# Shaping a nanobody against a Toxocara canis Apple domain protein

The surface our binder covers is a patch of strands, loops and a short helical stretch on an Apple domain-containing protein from Toxocara canis, where greasy side chains lie among charged ones. The binder is a nanobody of 118 residues, numbered sequentially rather than by an antibody scheme.

Target sequence: MCSAFASLLDCYNFYAGYYLLRSGNVIIPHVESVDSCLQKCANAEELYGFICRSVMVENKRNNCVLSKWDRLSRPDRFMRSNKFHINYYERICDLEQVCN

Starting nanobody: QVQLVESGGGLVQAGGSLRLSCAASRSLSDFIAIGWYRQAPGKQRELVADILSSGKTIYADSVKGRFTIARDNAKNTAYLQMNSLKPEDTAVYYCNAIDTEEITKELWGQGTQVTVSS

Predicted starting complex, target first:
Amino acid sequence: MCSAFASLLDCYNFYAGYYLLRSGNVIIPHVESVDSCLQKCANAEELYGFICRSVMVENKRNNCVLSKWDRLSRPDRFMRSNKFHINYYERICDLEQVCN
Amino acid sequence: QVQLVESGGGLVQAGGSLRLSCAASRSLSDFIAIGWYRQAPGKQRELVADILSSGKTIYADSVKGRFTIARDNAKNTAYLQMNSLKPEDTAVYYCNAIDTEEITKELWGQGTQVTVSS
């Protein structure tokens, strides 16, 4: 049983200060919110032609970086930085969370 | 403006060695990563070696054990030592660096041709 009120953010695991080096597929500048960035990842197959597995949000410049990679597919590129002002969101809801 | 200048490419016989250099116009401490891509005609550009500001190195499987990336911070230069070269290593090699302050900011060199004859 799932809630009709589950937020988009609940479909992501959050890793503060982390990023996936050299793994960006689409860069969207000047996003208005984290939620906007996560929604673009959820819709990336229609919008950009790939299945988005993770997102990096750089807060100083409001860059949204969509990636088809994640910690499991590129573990040697998953890193932490104090200087990027960046957070990593990893998608966990590409499976059947169906509310009916 | 920051520049990356590659040198050391050329023609070499299979089994031979080359050392590529990438000279940066400013301190390597300004980069979180500096590395080498290569692109053969009709193929996609691929990352072959990377060295991070921490000193960690990452290699493509196709070059592990044959290529070694290193840096000399005093000379603002990264090096790619390429040993046991094979004809399939023939490509234009590009130096690439990522800024420490912006993960999406990439700098590219002009490229240097490496040709390995059989």
């Amino acid at each position: 049983m799932c809630s009709a009120f589950a937020s988009l953010l609940d479909c992501y695991n959050f890793y503060a200060g982390y990023y996936l080096l050299r793994s960006g597929n689409v860069i969207i500048p000047h996003v208005e919110s984290v939620d906007s960035c996560l929604q673009k990842c959820a819709n990336a197959e229609e919008l950009y032609g790939f299945i988005c597995r993770s997102v990096m949000v750089e807060n100083k410049r409001n860059n949204c970086v969509l990636s088809k990679w994640d910690r499991l597919s590129r573990p040697d590129r998953f890193m932490r930085s104090n200087k990027f002002h960046i957070n990593y969101y990893e998608r966990i809801c590409d499976l059947e969370q169906v509310c009916n | 403006q920051v520049q990356l200048v590659e040198s050391g490419g050329g023609l070499v016989q299979a089994g031979g060695s080359l050392r590529l250099s990438c000279a940066a116009s400013r301190s390597l401490s300004d980069f979180i990563a500096i590395g080498w891509y290569r692109q053969a005609p009709g193929k996609q550009r691929e990352l072959v070696a990377d060295i991070l500001s921490s000193g960690k190195t990452i290699y493509a499987d196709s070059v592990k054990g044959r290529f070694t990336i290193a840096r000399d911070n005093a000379k603002n230069t990264a090096y790619l030592q390429m040993n046991s070269l094979k004809p399939e290593d023939t490509a234009v090699y590009y130096c690439n660096a990522i800024d420490t302050e912006e993960i999406t900011k990439e700098l590219w060199g002009q490229g240097t041709q490496v040709t390995v004859s059989s």

Every structure here, and every gain, loss or tie, is computed rather than measured. Each design changes the nanobody that is best so far, which we call the current lead.

## 1. G35A

Should we consider G35A a downgrade from the starting design?

Result: No, it is predicted to be a lateral move. Glycine and alanine at this CDR1 position both only graze the target's R22, so the added methyl finds little to do. We keep the starting design.

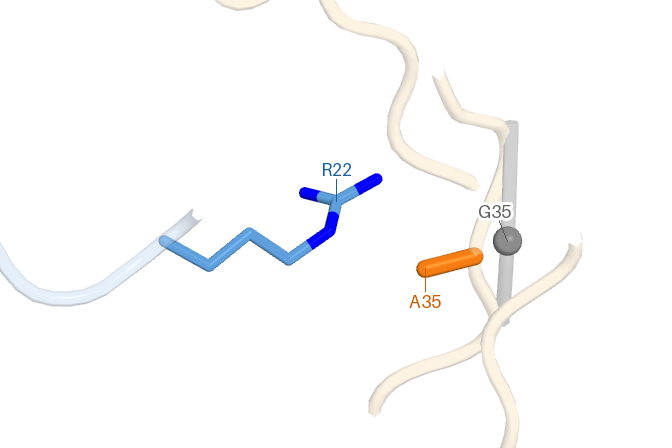
G35A beside the target's R22, with the old side chain in gray, the new one in orange and target residues in blue. The close-ups each come from a single predicted structure, whose polar contacts are dashed; the text follows the consensus of the predictions, so the two can differ.

## 2. I103Y

After I103Y, does predicted binding go down?

Result: No, it goes up. In CDR3, isoleucine packs against the target's Y19, F84 and I86. Tyrosine keeps these, reaches M56 and V65, and hydrogen-bonds to the target backbone at L20, S23 and G24, while its own backbone bonds to E58. The binder's E101 also gains contact with target K83. A large ring with a polar tip seems to suit a greasy pocket edged by backbone. This becomes the current lead.

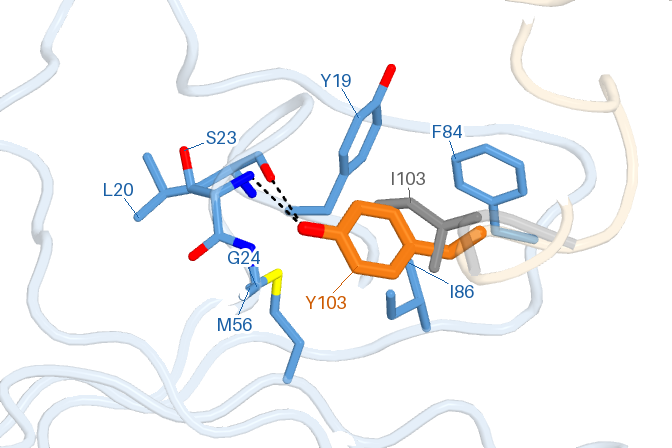
I103Y among target residues Y19, L20, S23, G24, M56, F84 and I86.

## 3. D99S+Y103F

Does D99S+Y103F hurt predicted binding?

Result: Yes, it hurts. Phenylalanine keeps the ring's packing but loses all of tyrosine's hydrogen bonds, and the binder's E101 leaves target K83. CDR3 position 99 only skims the target's F84 either way. The missing hydroxyl is the likelier cause, though the mutations are not separated.

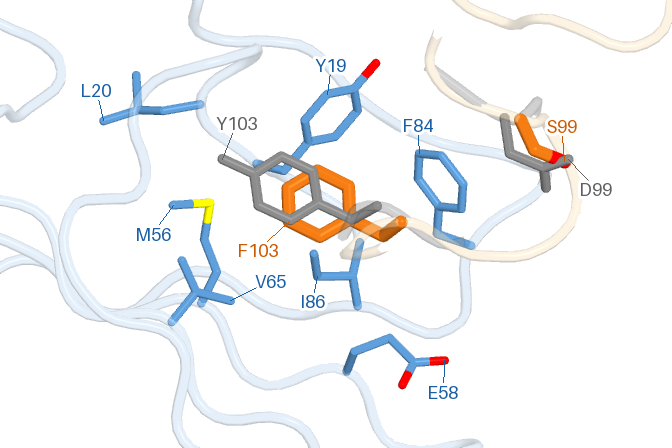
D99S+Y103F with target residues Y19, L20, M56, E58, V65, F84 and I86.

## 4. L52F

Is the predicted effect of L52F on affinity enhancing, neutral or detrimental?

Result: Detrimental. Both side chains at this CDR2 position rest on the target's L21 and M79, so the contacts do not explain the loss. Perhaps the rigid ring is too bulky here.

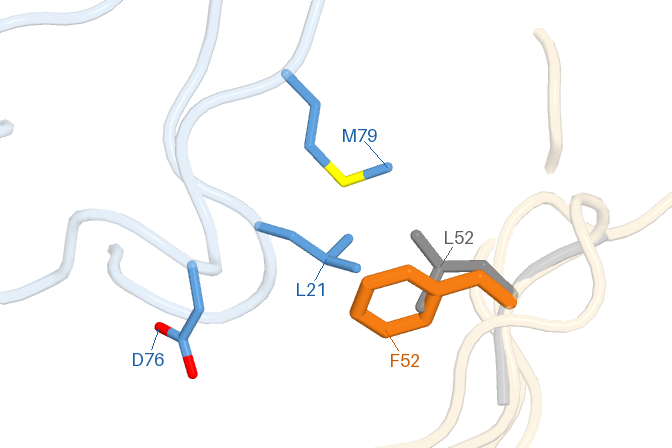
L52F near target residues L21, D76 and M79.

## 5. I34V

Is I34V predicted to outperform the current lead?

Result: No, they perform alike. This CDR1 residue hardly meets the target's R22 before or after losing a carbon. The lead is unchanged.

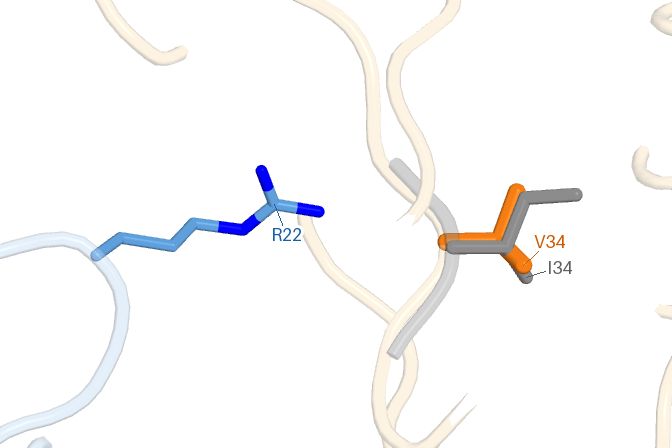
I34V near the target's R22.

## 6. I58F+T100A

Should we expect I58F+T100A to be a downgrade?

Result: No, it is a predicted upgrade. In CDR2, isoleucine lies on the target's D76 and R77, whereas phenylalanine lies on D76 and M79. The binder's K56 gives up its hydrogen bond to the D76 backbone. CDR3 position 100 stays at the fringe of target K83 and F84. A ring against methionine is a plausible gain, but neither mutation is tested alone. Both enter the current lead.

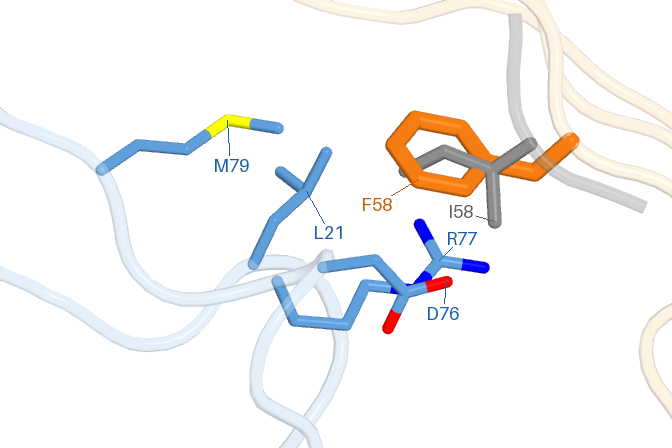
I58F with target residues L21, D76, R77 and M79.

## 7. I34L+Y103T

With I34L+Y103T, does modelled binding fall?

Result: Yes, it falls steeply. Threonine 103 retains only the target's F84, giving up the rest of the pocket and the hydrogen bonds to L20 and E58. The binder's E101 also loses target K83. Since position 34 remains peripheral, the emptied pocket is the probable cause.

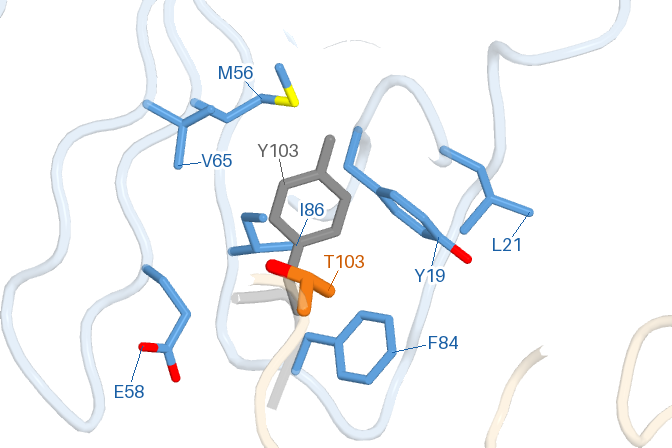
Y103T with target residues Y19, L21, M56, E58, V65, F84 and I86.

## 8. A33S

Does A33S harm the binding we predict?

Result: No, it helps. Alanine in CDR1 simply touches the target's L21. Serine keeps that contact and hydrogen-bonds to R22 through both side chain and backbone. A small hydroxyl appears well suited to partnering this arginine without crowding it. S33 joins the current lead.

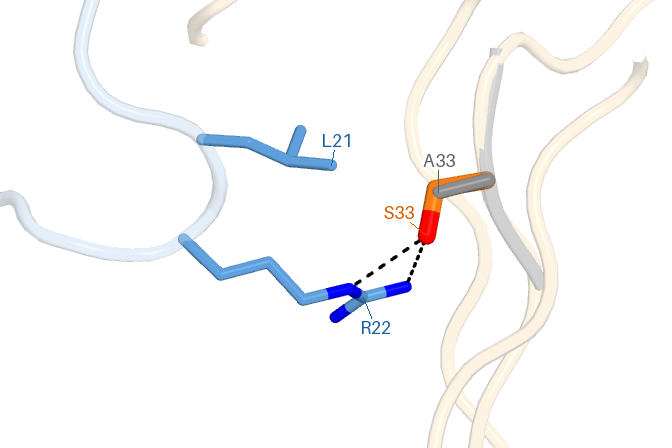
A33S beside the target's L21 and R22.

## 9. Y103I

How should we classify Y103I for predicted affinity: enhancing, neutral or detrimental?

Result: Detrimental. The original isoleucine still touches the target's Y19, F84 and I86, but loses packing on L20, M56 and V65 and the bonds to L20 and E58. The binder's T104 also loses its bond to E58. This single reversal confirms the preference for tyrosine in the newer background.

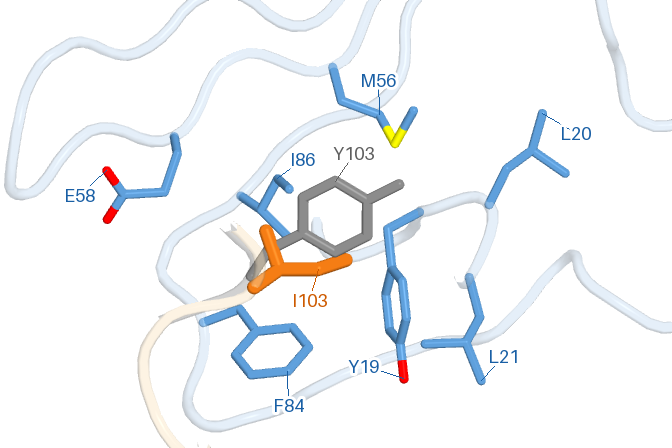
Y103I with target residues Y19, L20, L21, M56, E58, F84 and I86.

## 10. D50G+E102R

Does D50G+E102R beat the current lead in predicted binding?

Result: No, it falls far behind, and no reliable pose emerges. In the lead, D50 of CDR2 forms salt bridges with the target's R22 and R77, and E102 of CDR3 with R61. Removing one acid and making the other positive presumably spoils the charge match, though we cannot divide the blame.

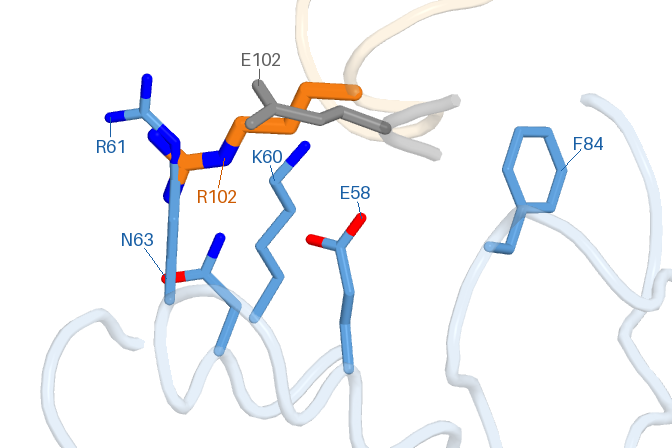
E102R overlaid on the lead's pose, with target residues E58, K60, R61, N63 and F84.

## 11. S33I+D99T+E101W

Is S33I+D99T+E101W a step down from the current lead?

Result: Yes, a large predicted downgrade. Isoleucine 33 presses on the target's L21 and R22 but loses serine's hydrogen bonds. Tryptophan 101 leaves target K83 and only brushes R61, while position 99 stays marginal.

The neighbors shift too. The binder's Y37 gains packing and E106 a salt bridge with R22, but L52, F58 and I98 lose contact with target L21, R77 and R22, respectively. Bulk at 33 may disturb the fit around R22, though no mutation is isolated.

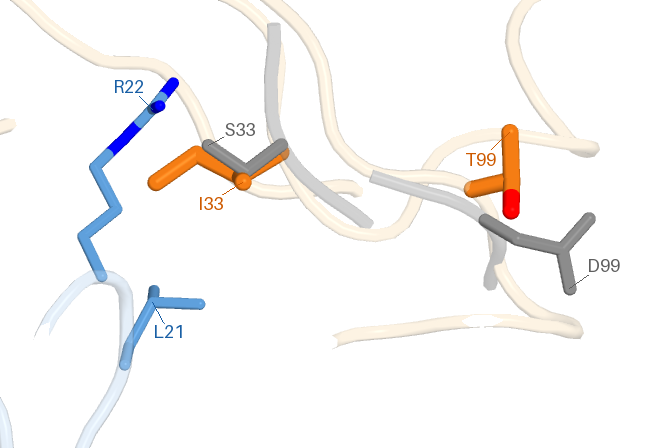
S33I+D99T with the target's L21 and R22.

## 12. S33R+G35E

Does computed binding drop after S33R+G35E?

Result: Yes, sharply, and the complex cannot be modelled with confidence. In the lead, S33 bonds to the target's R22 and G35 just skirts it. Two long, charged side chains may not fit there, and arginine at 33 could also repel R22.

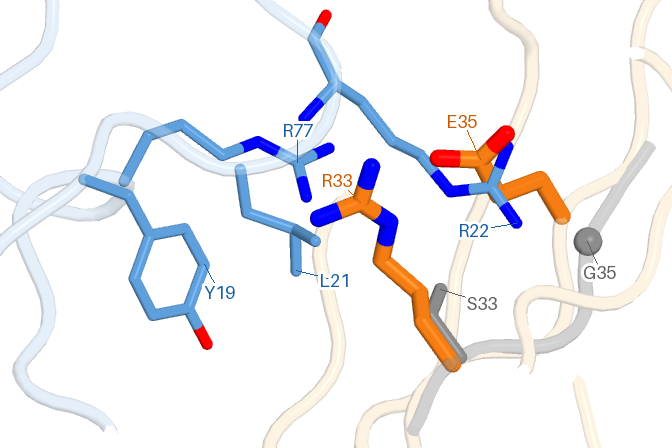
S33R+G35E overlaid on the lead's pose, with target residues Y19, L21, R22 and R77.

## 13. I98L+E102Q+Y103L

Is I98L+E102Q+Y103L expected to hurt binding?

Result: Yes, badly. Leucine 98 in CDR3 still packs on the target's R22. Glutamine 102 trades the R61 salt bridge for a hydrogen bond, and leucine 103 keeps only Y19, F84 and I86, with none of tyrosine's bonds. The binder's S33 also loses target L21, and T104 its bond to E58. The changes at 102 and 103 may well add up.

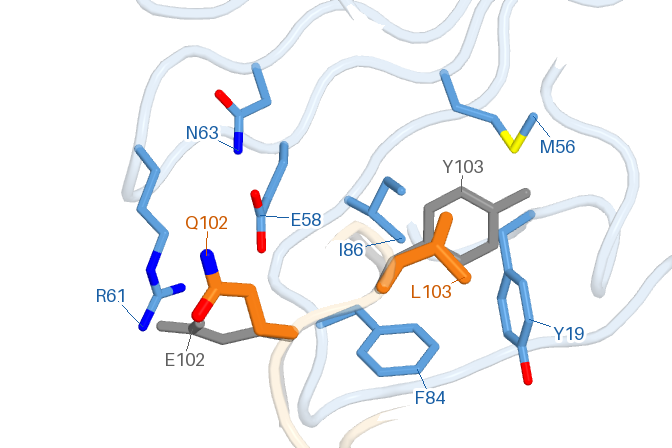
E102Q+Y103L with target residues Y19, M56, E58, R61, N63, F84 and I86.

## 14. D99Y+E102I+T104A

Would you call D99Y+E102I+T104A enhancing, neutral or detrimental for predicted affinity?

Result: Strongly detrimental, with no trustworthy pose. The lead's E102 pairs with the target's R61, and its T104 packs on I27 and N63 while hydrogen-bonding to E58 and N63. Isoleucine and alanine side chains cannot supply those polar links, which may explain the loss. Tyrosine at the peripheral position 99 could also contribute.

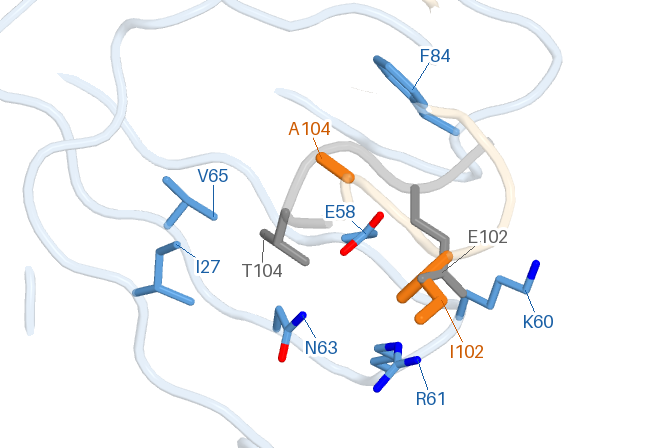
E102I+T104A overlaid on the lead's pose, with target residues I27, E58, K60, R61, N63, V65 and F84.

## 15. D50T+I98E

Is D50T+I98E predicted to bind better than the current lead?

Result: No, far worse, and its placement is uncertain. Threonine lacks the charge that pairs D50 with the target's R22 and R77, and glutamate replaces an isoleucine that packs on R22. Moving the acid to another spot near this arginine apparently does not compensate.

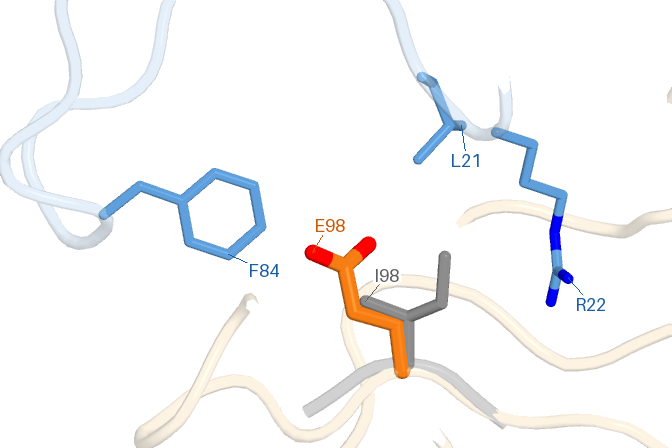
I98E overlaid on the lead's pose, with target residues L21, R22 and F84.

## 16. F58K

Should F58K count as a downgrade?

Result: Yes, a severe one by prediction, leaving no dependable pose. In the current lead, the ring spans the target's D76, R77 and M79. Lysine might seem a good partner for D76, but it removes the broad nonpolar face and brings positive charge near R77. This site appears to prefer packing.

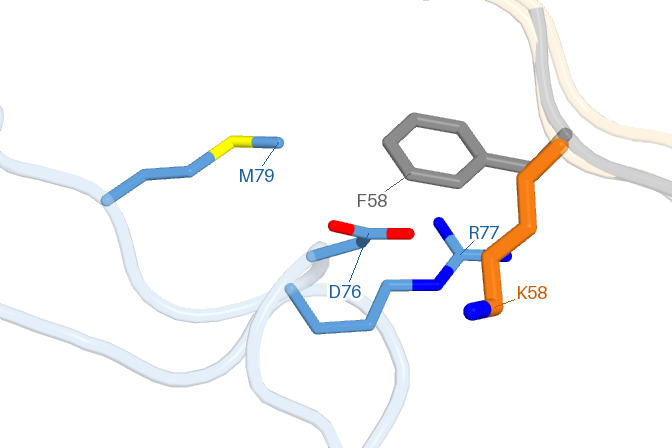
F58K overlaid on the lead's pose, with target residues D76, R77 and M79.

## 17. I32E+G35A+L52V

Does predicted binding decline with I32E+G35A+L52V?

Result: No, it rises. Glutamate 32 in CDR1 packs on the target's F84 as isoleucine does, alanine 35 now rests against R22, and valine 52 keeps L21 but releases M79. The binder's F58 gains target L21 and I98 gains F84, while S33 loses L21 and N96 loses a backbone bond to R22.

The smaller valine may let its neighbors settle closer, and glutamate may suit this basic surface. G35A alone is neutral in the starting design, and we cannot credit any one mutation here. All three enter the current lead.

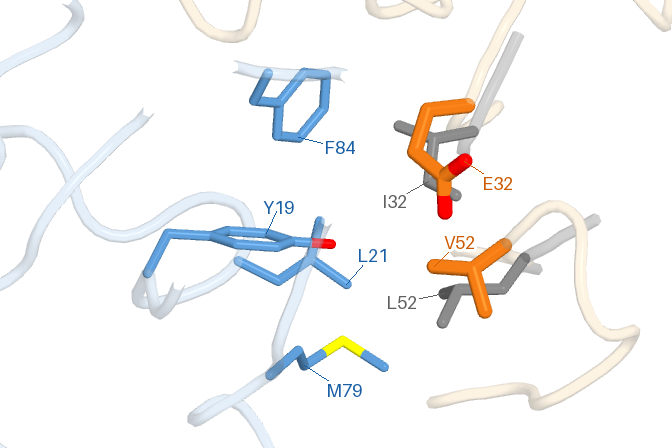
I32E+L52V with target residues Y19, L21, M79 and F84.

## 18. E101W

Does E101W weaken predicted binding?

Result: No, it is essentially unchanged. The lead's E101 now forms a salt bridge with the target's K60, and tryptophan exchanges this for packing on K83. The tie hints that the loss in design 11 comes from its other mutations, although the background differs. We keep E101.

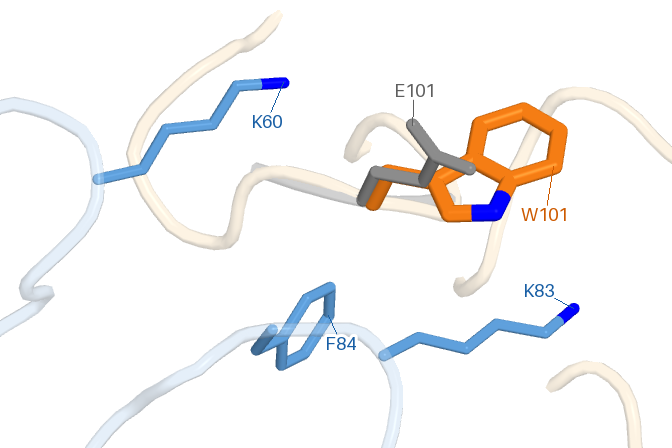
E101W with target residues K60, K83 and F84.

## What this target wants from a binder

The best overall is design 17, carrying I32E+A33S+G35A+L52V+I58F+T100A+I103Y. It is predicted to bind far better than the start, with a confidently modelled interface.

Final nanobody: QVQLVESGGGLVQAGGSLRLSCAASRSLSDFESIAWYRQAPGKQRELVADIVSSGKTFYADSVKGRFTIARDNAKNTAYLQMNSLKPEDTAVYYCNAIDAEEYTKELWGQGTQVTVSS

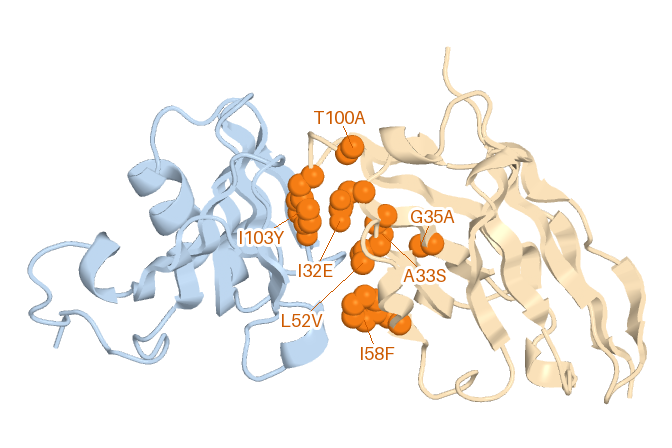
The final complex, with the target in pale blue, the binder in pale orange and side chains that differ from the start as orange spheres.

The predictions favor tyrosine at binder position 103, filling the pocket of target Y19, L20, M56, V65, F84 and I86 while bonding to the backbone at its edge. Every design with another residue there fares worse.

Around the target's R22, they favor a small hydrogen-bonding serine at binder position 33 and an acid at 50, which also reaches R77. The binder's Y37 and N96 add hydrogen bonds, and A35, L47 and I98 add packing. Against target L21, they favor a modest aliphatic residue at 52 beside a ring at 58 that also covers D76, R77 and M79. They support keeping binder E102 opposite target R61, and T104 opposite E58 and N63, although the evidence for 50, 102 and 104 comes only from combined mutations.

Binder positions 34 and 101 tolerate the single changes tried. The predictions argue against bulk at 33 or 52, lysine at 58, and removing the acids that face the target's arginines.